Researcher: The target is the Immunity MXAN-0049 protein domain-containing protein from Cystobacterineae.

Target sequence: MRFFLLDVLGNVNDRSRCVIHDFVKGIEMSAWKVGAGKRVGAEYPQDAKIYMSKESPGIKLADQLSTVRNMLIVSSKFRALIEKHATNDIEYLPFTLYDHRKRVYSQDYSIINPIGTFDCLDFKASSIVWEDEAKQSGRIVSLQKRVLDRKKLENAPQLFRIDQAPDSYVVRLELAKEISALKLSNVFWSELDINDKARLP

Starting minibinder sequence: GIRLVIKITKNGVGLKAGNKVIEVPVKDGEVNQYILLFTEDEEVDEDDDEEEIIKVFIKLIKKKLKDKKVDKKIKKVLKKVLKKLEK

Predicted complex (target, then binder):
């Protein structure tokens, strides 16, 4: 079993590429829900609009759009792959992308919001800075190294957020293979470490 | 060179140089998801010594603290990050 952490920012050195800076017009105060795995639900407008920002003038599209927000934005081709493989609760938030001149540029994109989190961190093997360093307890202040617990991963979804790190997007190997087979553009990830020693006495 | 990134989340602050991320623990994680994408290429890369990369981030953070367009909540987090880096 292997797992991969998606990078929502991507290759920012390709300045020709569209980088999304702004959330859906009119519900900007709800953007935190997408980063936290909370359902946006009925407040999501039926005619959702996202505008390109002048801060990133590039317009080149891809199967995953780079964004400075912690949200996963994917083409219809990538979304279809997620829908085919995912068995967990995922909110799909389609929107119309408008260019720098406020004209419709694409209707091919959705924000992908996996709802909730999956408890899979190995707290002993991960490099964590705790709120109470002396007791190693309280809120996690920083996750400096993420190591997964193999015992918790057998039934992991194909796309999920890590508990205690809900602004993460993790793909399981089977979905990652399909992403690679379709040659989906602008998808970057790093493989997550798994601690097998947690099973040894 | 490469473009440098500061990623601020509730779970801490990441200083990104290419694929390398230097995590900075910030105990006040009230700022939700904010990314500073620096516009200029810097003369460091992800293979450089971490101290050298950190020195460049210190320079960039000090510049951002003088930028009147940067929100007060973001500046508060950046000041905490700067304190951590300069130790």
């Amino acid at each position: 079993m292997r797992f991969f952490l998606l990078d929502v920012l991507g290759n920012v050195n390709d300045r020709s590429r569209c980088v999304i800076h702004d959330f859906v017009k009119g519900i900007e105060m709800s953007a935190w829900k997408v980063g936290a795995g909370k359902r946006v639900g009925a407040e999501y407008p039926q005619d959702a609009k996202i505008y390109m920002s002048k801060e990133s003038p590039g317009i080149k599209l891809a199967d995953q759009l780079s964004t400075v927000r912690n949200m996963l934005i994917v083409s219809s081709k990538f979304r279809a792959l997620i829908e085919k493989h995912a068995t967990n609760d995922i909110e799909y938030l389609p929107f119309t992308l408008y260019d720098h001149r406020k004209r419709v540029y694409s209707q091919d994109y959705s924000i992908i919001n996996p709802i909730g989190t999956f408890d899979c961190l190995d707290f002993k093997a991960s490099s964590i800075v705790w709120e109470d360093e002396a007791k190693q307890s309280g809120r996690i202040v920083s996750l400096q190294k993420r190591v997964l617990d193999r015992k918790k991963l057998e039934n992991a979804p194909q796309l999920f957020r890590i508990d205690q790190a809900p602004d993460s997007y993790v793909v399981r190997l089977e979905l990652a293979k399909e992403i690679s087979a379709l040659k989906l553009s602008n998808v970057f990830w790093s493989e997550l470490d798994i601690n097998d020693k947690a099973r040894l006495p | 060179g490469i473009r440098l990134v500061i990623k601020i989340t509730k779970n801490g602050v990441g200083l990104k140089a290419g694929n390398k991320v230097i995590e900075v623990p910030v105990k006040d994680g009230e700022v939700n998801q904010y990314i500073l994408l620096f516009t200029e290429d810097e003369e460091v890369d992800e293979d450089d010594d971490e101290e050298e990369i950190i020195k460049v981030f210190i320079k960039l953070i000090k510049k951002k603290l003088k930028d009147k367009k940067v929100d007060k909540k973001i500046k508060k987090v950046l000041k905490k990050v700067l304190k951590k880096l300069e130790k």

Modeller: All the structures and binding outcomes we discuss are computed, and none is measured.

Researcher: Choose one label for the binder substitution p.Arg3Trp: beneficial, detrimental, or neutral.

Modeller: Detrimental, by prediction. A positive loop residue becomes a bulky aromatic one. Neither version is placed reliably on the target, so contacts cannot explain the drop.

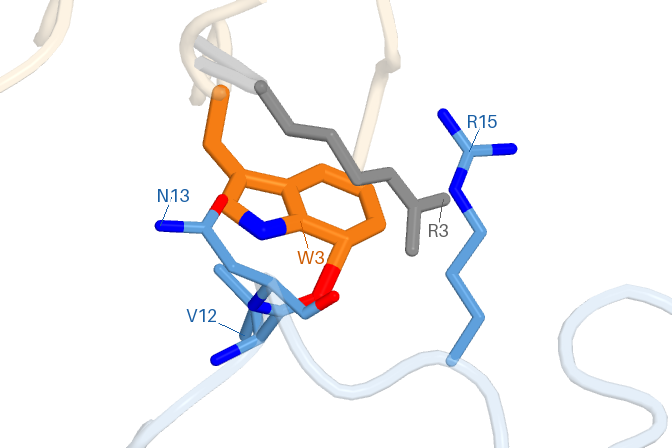
The p.Arg3Trp site, with the old side chain gray, the new one orange, and target Val12, Asn13 and Arg15 blue. Throughout, dashed lines are the polar contacts of just the one model drawn; the description keeps to bonds found in a majority of the models.

Researcher: Can I order p.Asp41Lys without worrying about losing binding?

Modeller: No, binding is predicted to drop. This reverses a charge in a binder loop, but docking is uncertain before and after, so I cannot name a target partner.

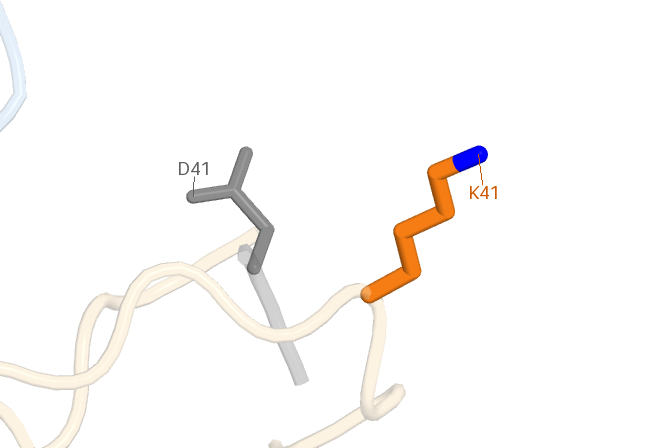
The p.Asp41Lys site, with the old binder overlaid on the new pose and no target residue near enough to draw.

Researcher: Briefly: p.Pro25Ala and binding?

Modeller: It impairs predicted binding. Alanine frees the backbone that proline constrains in the binder's third strand, though without a dependable pose the cause stays open.

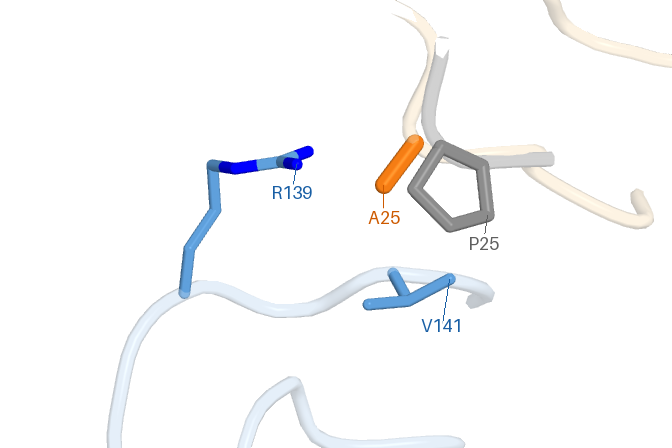
The p.Pro25Ala site with target Arg139 and Val141, the old binder overlaid on the new pose.

Researcher: Does p.Val26Phe weaken the interaction between the binder and the target?

Modeller: Yes, the modelled interaction weakens. This binder loop gains a larger hydrophobic side chain, and there is still no well-defined complex to interpret.

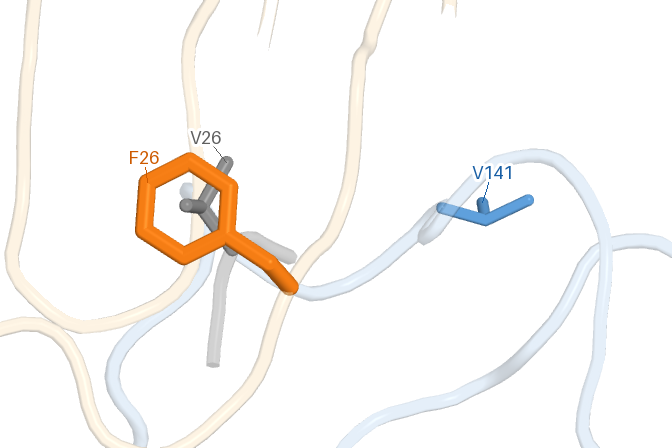
The p.Val26Phe site with target Val141.

Researcher: Pick the word for the p.Val26Tyr variant's binding: stronger or weaker?

Modeller: Weaker, as computed. Adding a hydroxyl to the ring leaves the placement unresolved. Both aromatics trail valine, which may mean that bulk is unwelcome here. The starting design remains the parent sequence.

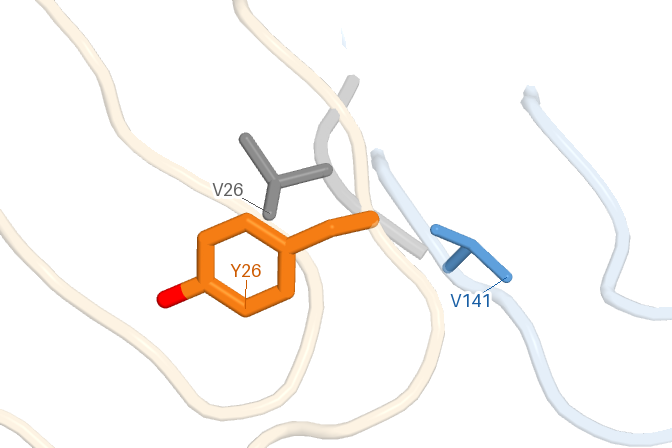
The p.Val26Tyr site with target Val141.

Researcher: Is p.Glu23Asn together with p.Gly29Asp beneficial, detrimental, or neutral?

Modeller: Beneficial in the prediction, and this variant becomes the parent sequence. The binder now has a credible pose: its strand residue Asn23 rests against target Gln144, and its loop residue Asp29 against target Arg139. An amide beside an amide and an acid beside a base are both plausible matches, but neither substitution can be credited alone.

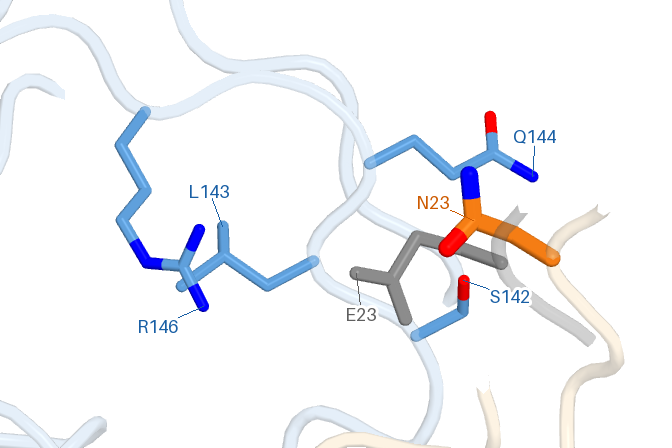
The p.Glu23Asn site with target Ser142, Leu143, Gln144 and Arg146.

Researcher: Can I add p.Lys27Tyr without losing binding?

Modeller: No, binding is expected to fall. Binder Lys27 lies against target Glu131 and Val141, forming a salt bridge with the glutamate. Tyrosine keeps only the Val141 contact, so the missing charge probably matters. Other losses include the hydrogen bond from the binder's Lys10 backbone to target Asp167.

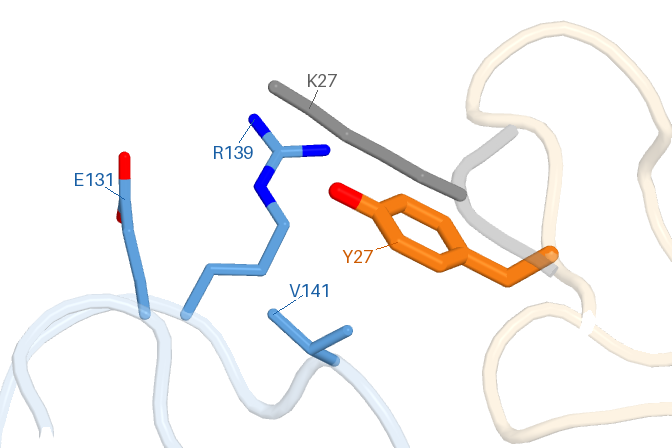
The p.Lys27Tyr site with target Glu131, Arg139 and Val141.

Researcher: In brief, what does p.Asp29Glu do to binding?

Modeller: It impairs it, in the model. Binder Asp29 touches target Arg139, whereas the longer glutamate finds no lasting partner. Binder Lys16 gains a salt bridge with target Asp7, but binder Lys10 and Asn11 lose hydrogen bonds to target Asp167 and Ile140, respectively. Keeping the charge is apparently not enough.

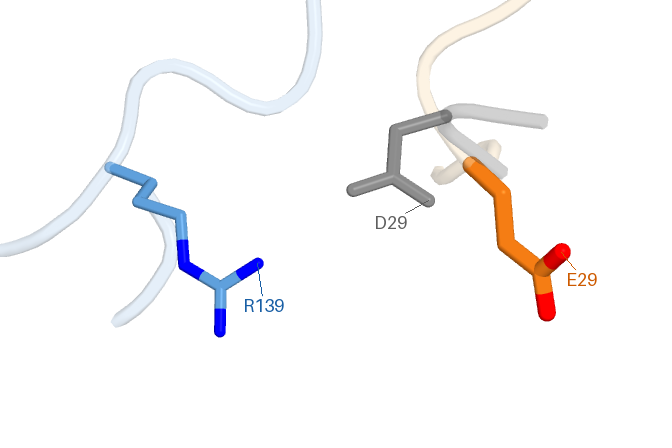
The p.Asp29Glu site with target Arg139.

Researcher: Does combining p.Gln33His and p.Leu37Asn weaken the interaction?

Modeller: Yes, the predicted loss is large. On the parent sequence's fourth strand, Gln33 meets target Asn70 and Asp167, while Leu37 sits against target Leu9, Val12 and Val68. The variant no longer docks reliably. Putting polar asparagine on that hydrophobic patch is a plausible cause, but the histidine could contribute too.

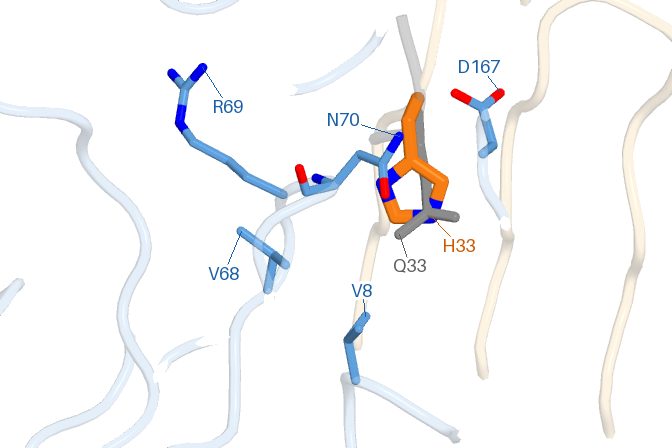
The p.Gln33His site, with the variant overlaid on the earlier pose, and target Val8, Val68, Arg69, Asn70 and Asp167.

Researcher: Stronger or weaker for p.Asp29Thr?

Modeller: Far weaker, by prediction. The binder's aspartate beside target Arg139 gives way to a neutral, branched side chain, and the whole pose becomes uncertain. Together with the glutamate result, this suggests that the loop needs both negative charge and short reach here.

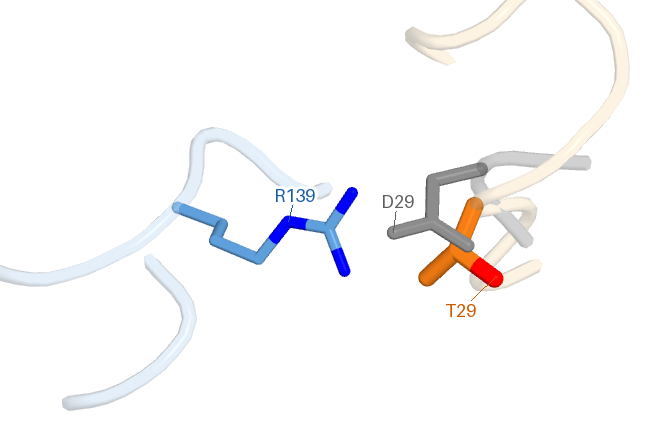
The p.Asp29Thr site with target Arg139.

Researcher: Which label fits p.Asn11Met with p.Asp29Glu: beneficial, detrimental, or neutral?

Modeller: Detrimental to computed binding. In the parent sequence, loop residue Asn11 hydrogen-bonds to the backbones of target Ile140 and Gln164, while its own backbone pairs with target Ser142 and Leu143. Methionine lacks the side-chain amide, and the variant has no settled pose. Since p.Asp29Glu is unfavorable by itself, methionine's share of the drop is unclear.

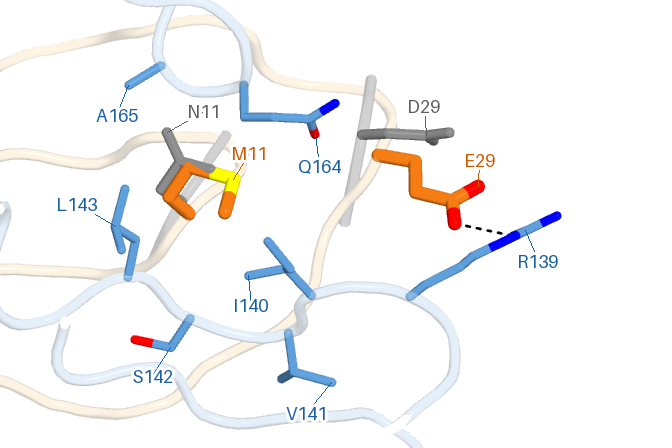
The p.Asn11Met and p.Asp29Glu sites with target Arg139 through Leu143, Gln164 and Ala165.

Researcher: Can I order p.Asp28Asn without risking binding?

Modeller: Yes, binding is predicted to improve, and the substitution joins the parent sequence. Binder Asp28 only grazes target Arg139, whereas Asn28 hydrogen-bonds to it through its own backbone. The neutral side chain may let the loop sit more favorably, although binder Lys10 loses its bond to target Asp167, and binder Asn11 its contact with target Ala165.

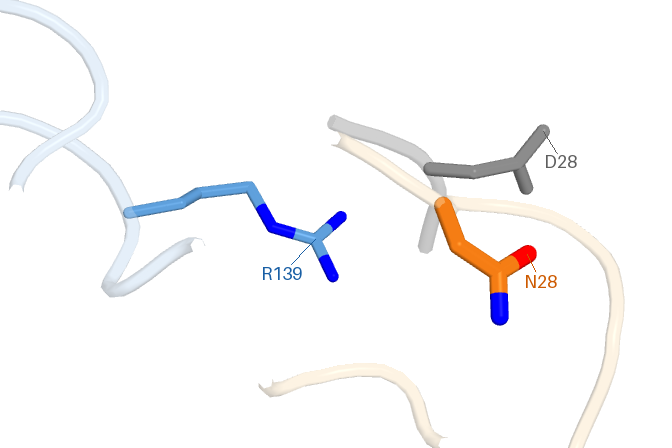
The p.Asp28Asn site with target Arg139.

Researcher: Briefly: p.Phe38Leu and binding?

Modeller: Essentially no predicted effect. Phe38, in a binder loop, has no consistent target partner. Leucine reaches target Arg15 in a different pose, but that brings no net gain, so the parent sequence keeps phenylalanine.

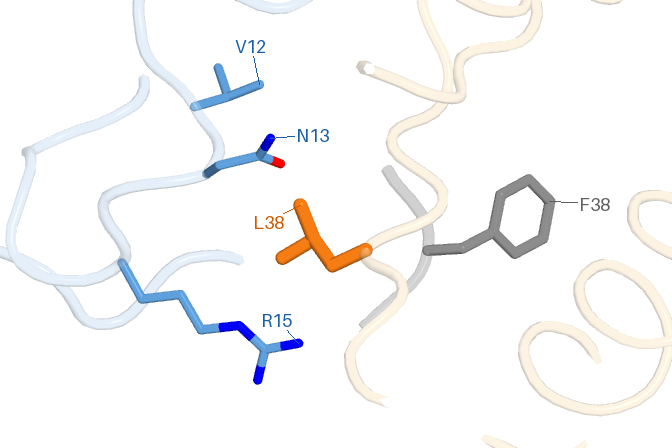
The p.Phe38Leu site with target Val12, Asn13 and Arg15.

Researcher: Does p.Ile35Met weaken the interaction?

Modeller: No, the modelled interaction tightens, and this becomes the parent sequence. Either residue on the binder's fourth strand contacts target Leu9 and Val68 and pairs with the Val68 backbone. Flexible methionine may fit that hydrophobic surface better, but the unchanged contacts do not explain the gain.

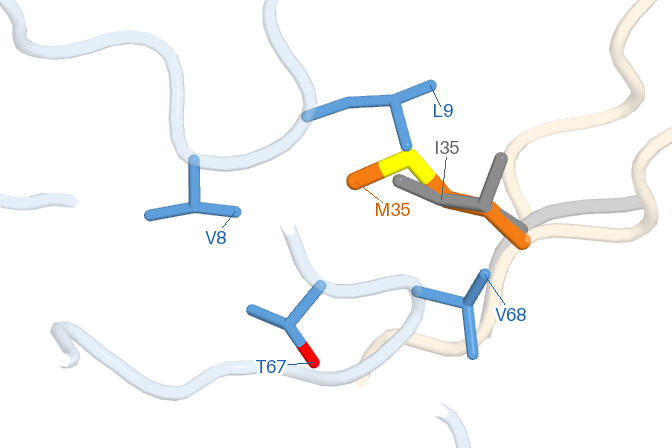
The p.Ile35Met site with target Val8, Leu9, Thr67 and Val68.

Researcher: Is the p.Phe38Asp variant's binding stronger or weaker?

Modeller: Stronger, as predicted, so it is carried forward. Neither residue holds a target contact, but the pose shifts. Binder Lys7 gains a salt bridge with target Asp7, and binder Asn11 and Lys16 now touch target Ala165 and Leu9, respectively. Binder Arg3 loses its hydrogen bond to target Val12, and binder Pro25 and Val26 lose contacts with target Val141. The benefit seems indirect and, since leucine gives none, may depend on aspartate's charge or polarity.

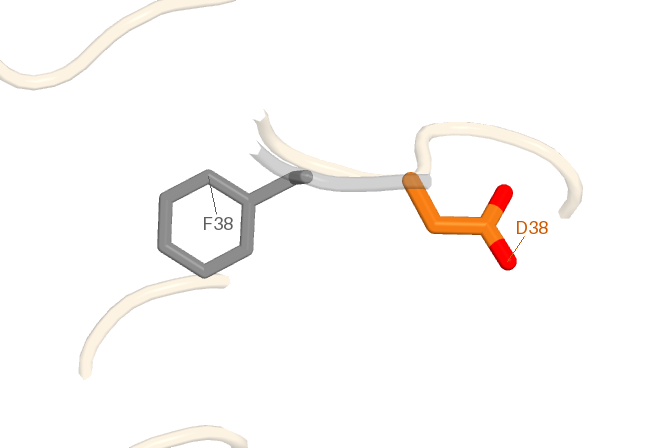
The p.Phe38Asp site, with no target residue near enough to draw.

Researcher: Which design ranks best overall?

Modeller: The one combining p.Glu23Asn, p.Asp28Asn, p.Gly29Asp, p.Ile35Met and p.Phe38Asp. Its predicted binding is far better than the starting design's, and its interface is modelled with confidence.

Final sequence: GIRLVIKITKNGVGLKAGNKVINVPVKNDEVNQYMLLDTEDEEVDEDDDEEEIIKVFIKLIKKKLKDKKVDKKIKKVLKKVLKKLEK

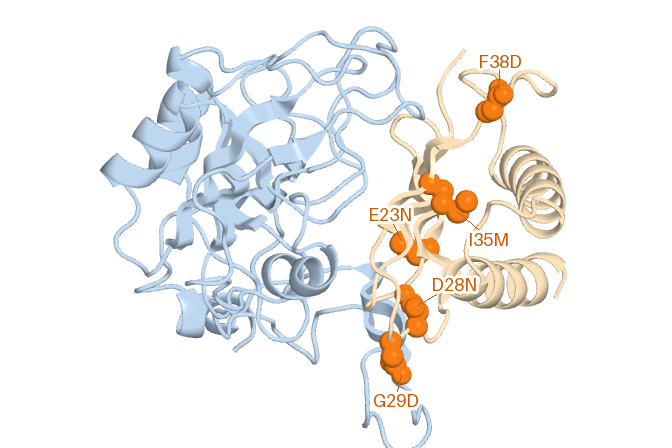
The final complex, with the target pale blue, the binder pale orange, and side chains that differ from the start as orange spheres.

Researcher: What does this target want from a binder?

Modeller: The predictions favor backbone pairing supported by hydrophobic packing. In the final pose, binder Asn11, Gly12 and Tyr34 pair with the backbones of target Leu143, Val141 and Val68, respectively. Binder Val5, Tyr34 and Leu36 cover the target's nonpolar patch of Val8, Leu9, Val12 and Val68. Tyr34 and Leu36 fill roles held earlier by binder positions 35 and 37, so keeping that stretch hydrophobic looks sensible.

Around this core, they favor amides at binder positions 11 and 23, facing target Gln164 and Gln144. They also favor complementary charges: binder Lys7, Lys27 and Asp29 opposite target Asp7, Glu131 and Arg139. Binder Asn28, Met35 and Asp38 are preferred too, though none holds a steady contact in the final pose.

The predictions argue against tyrosine at binder position 27, glutamate or threonine at 29, and histidine at 33 combined with asparagine at 37. More tentatively, because those poses are unresolved, they disfavor aromatics at 3 and 26, alanine at 25 and lysine at 41.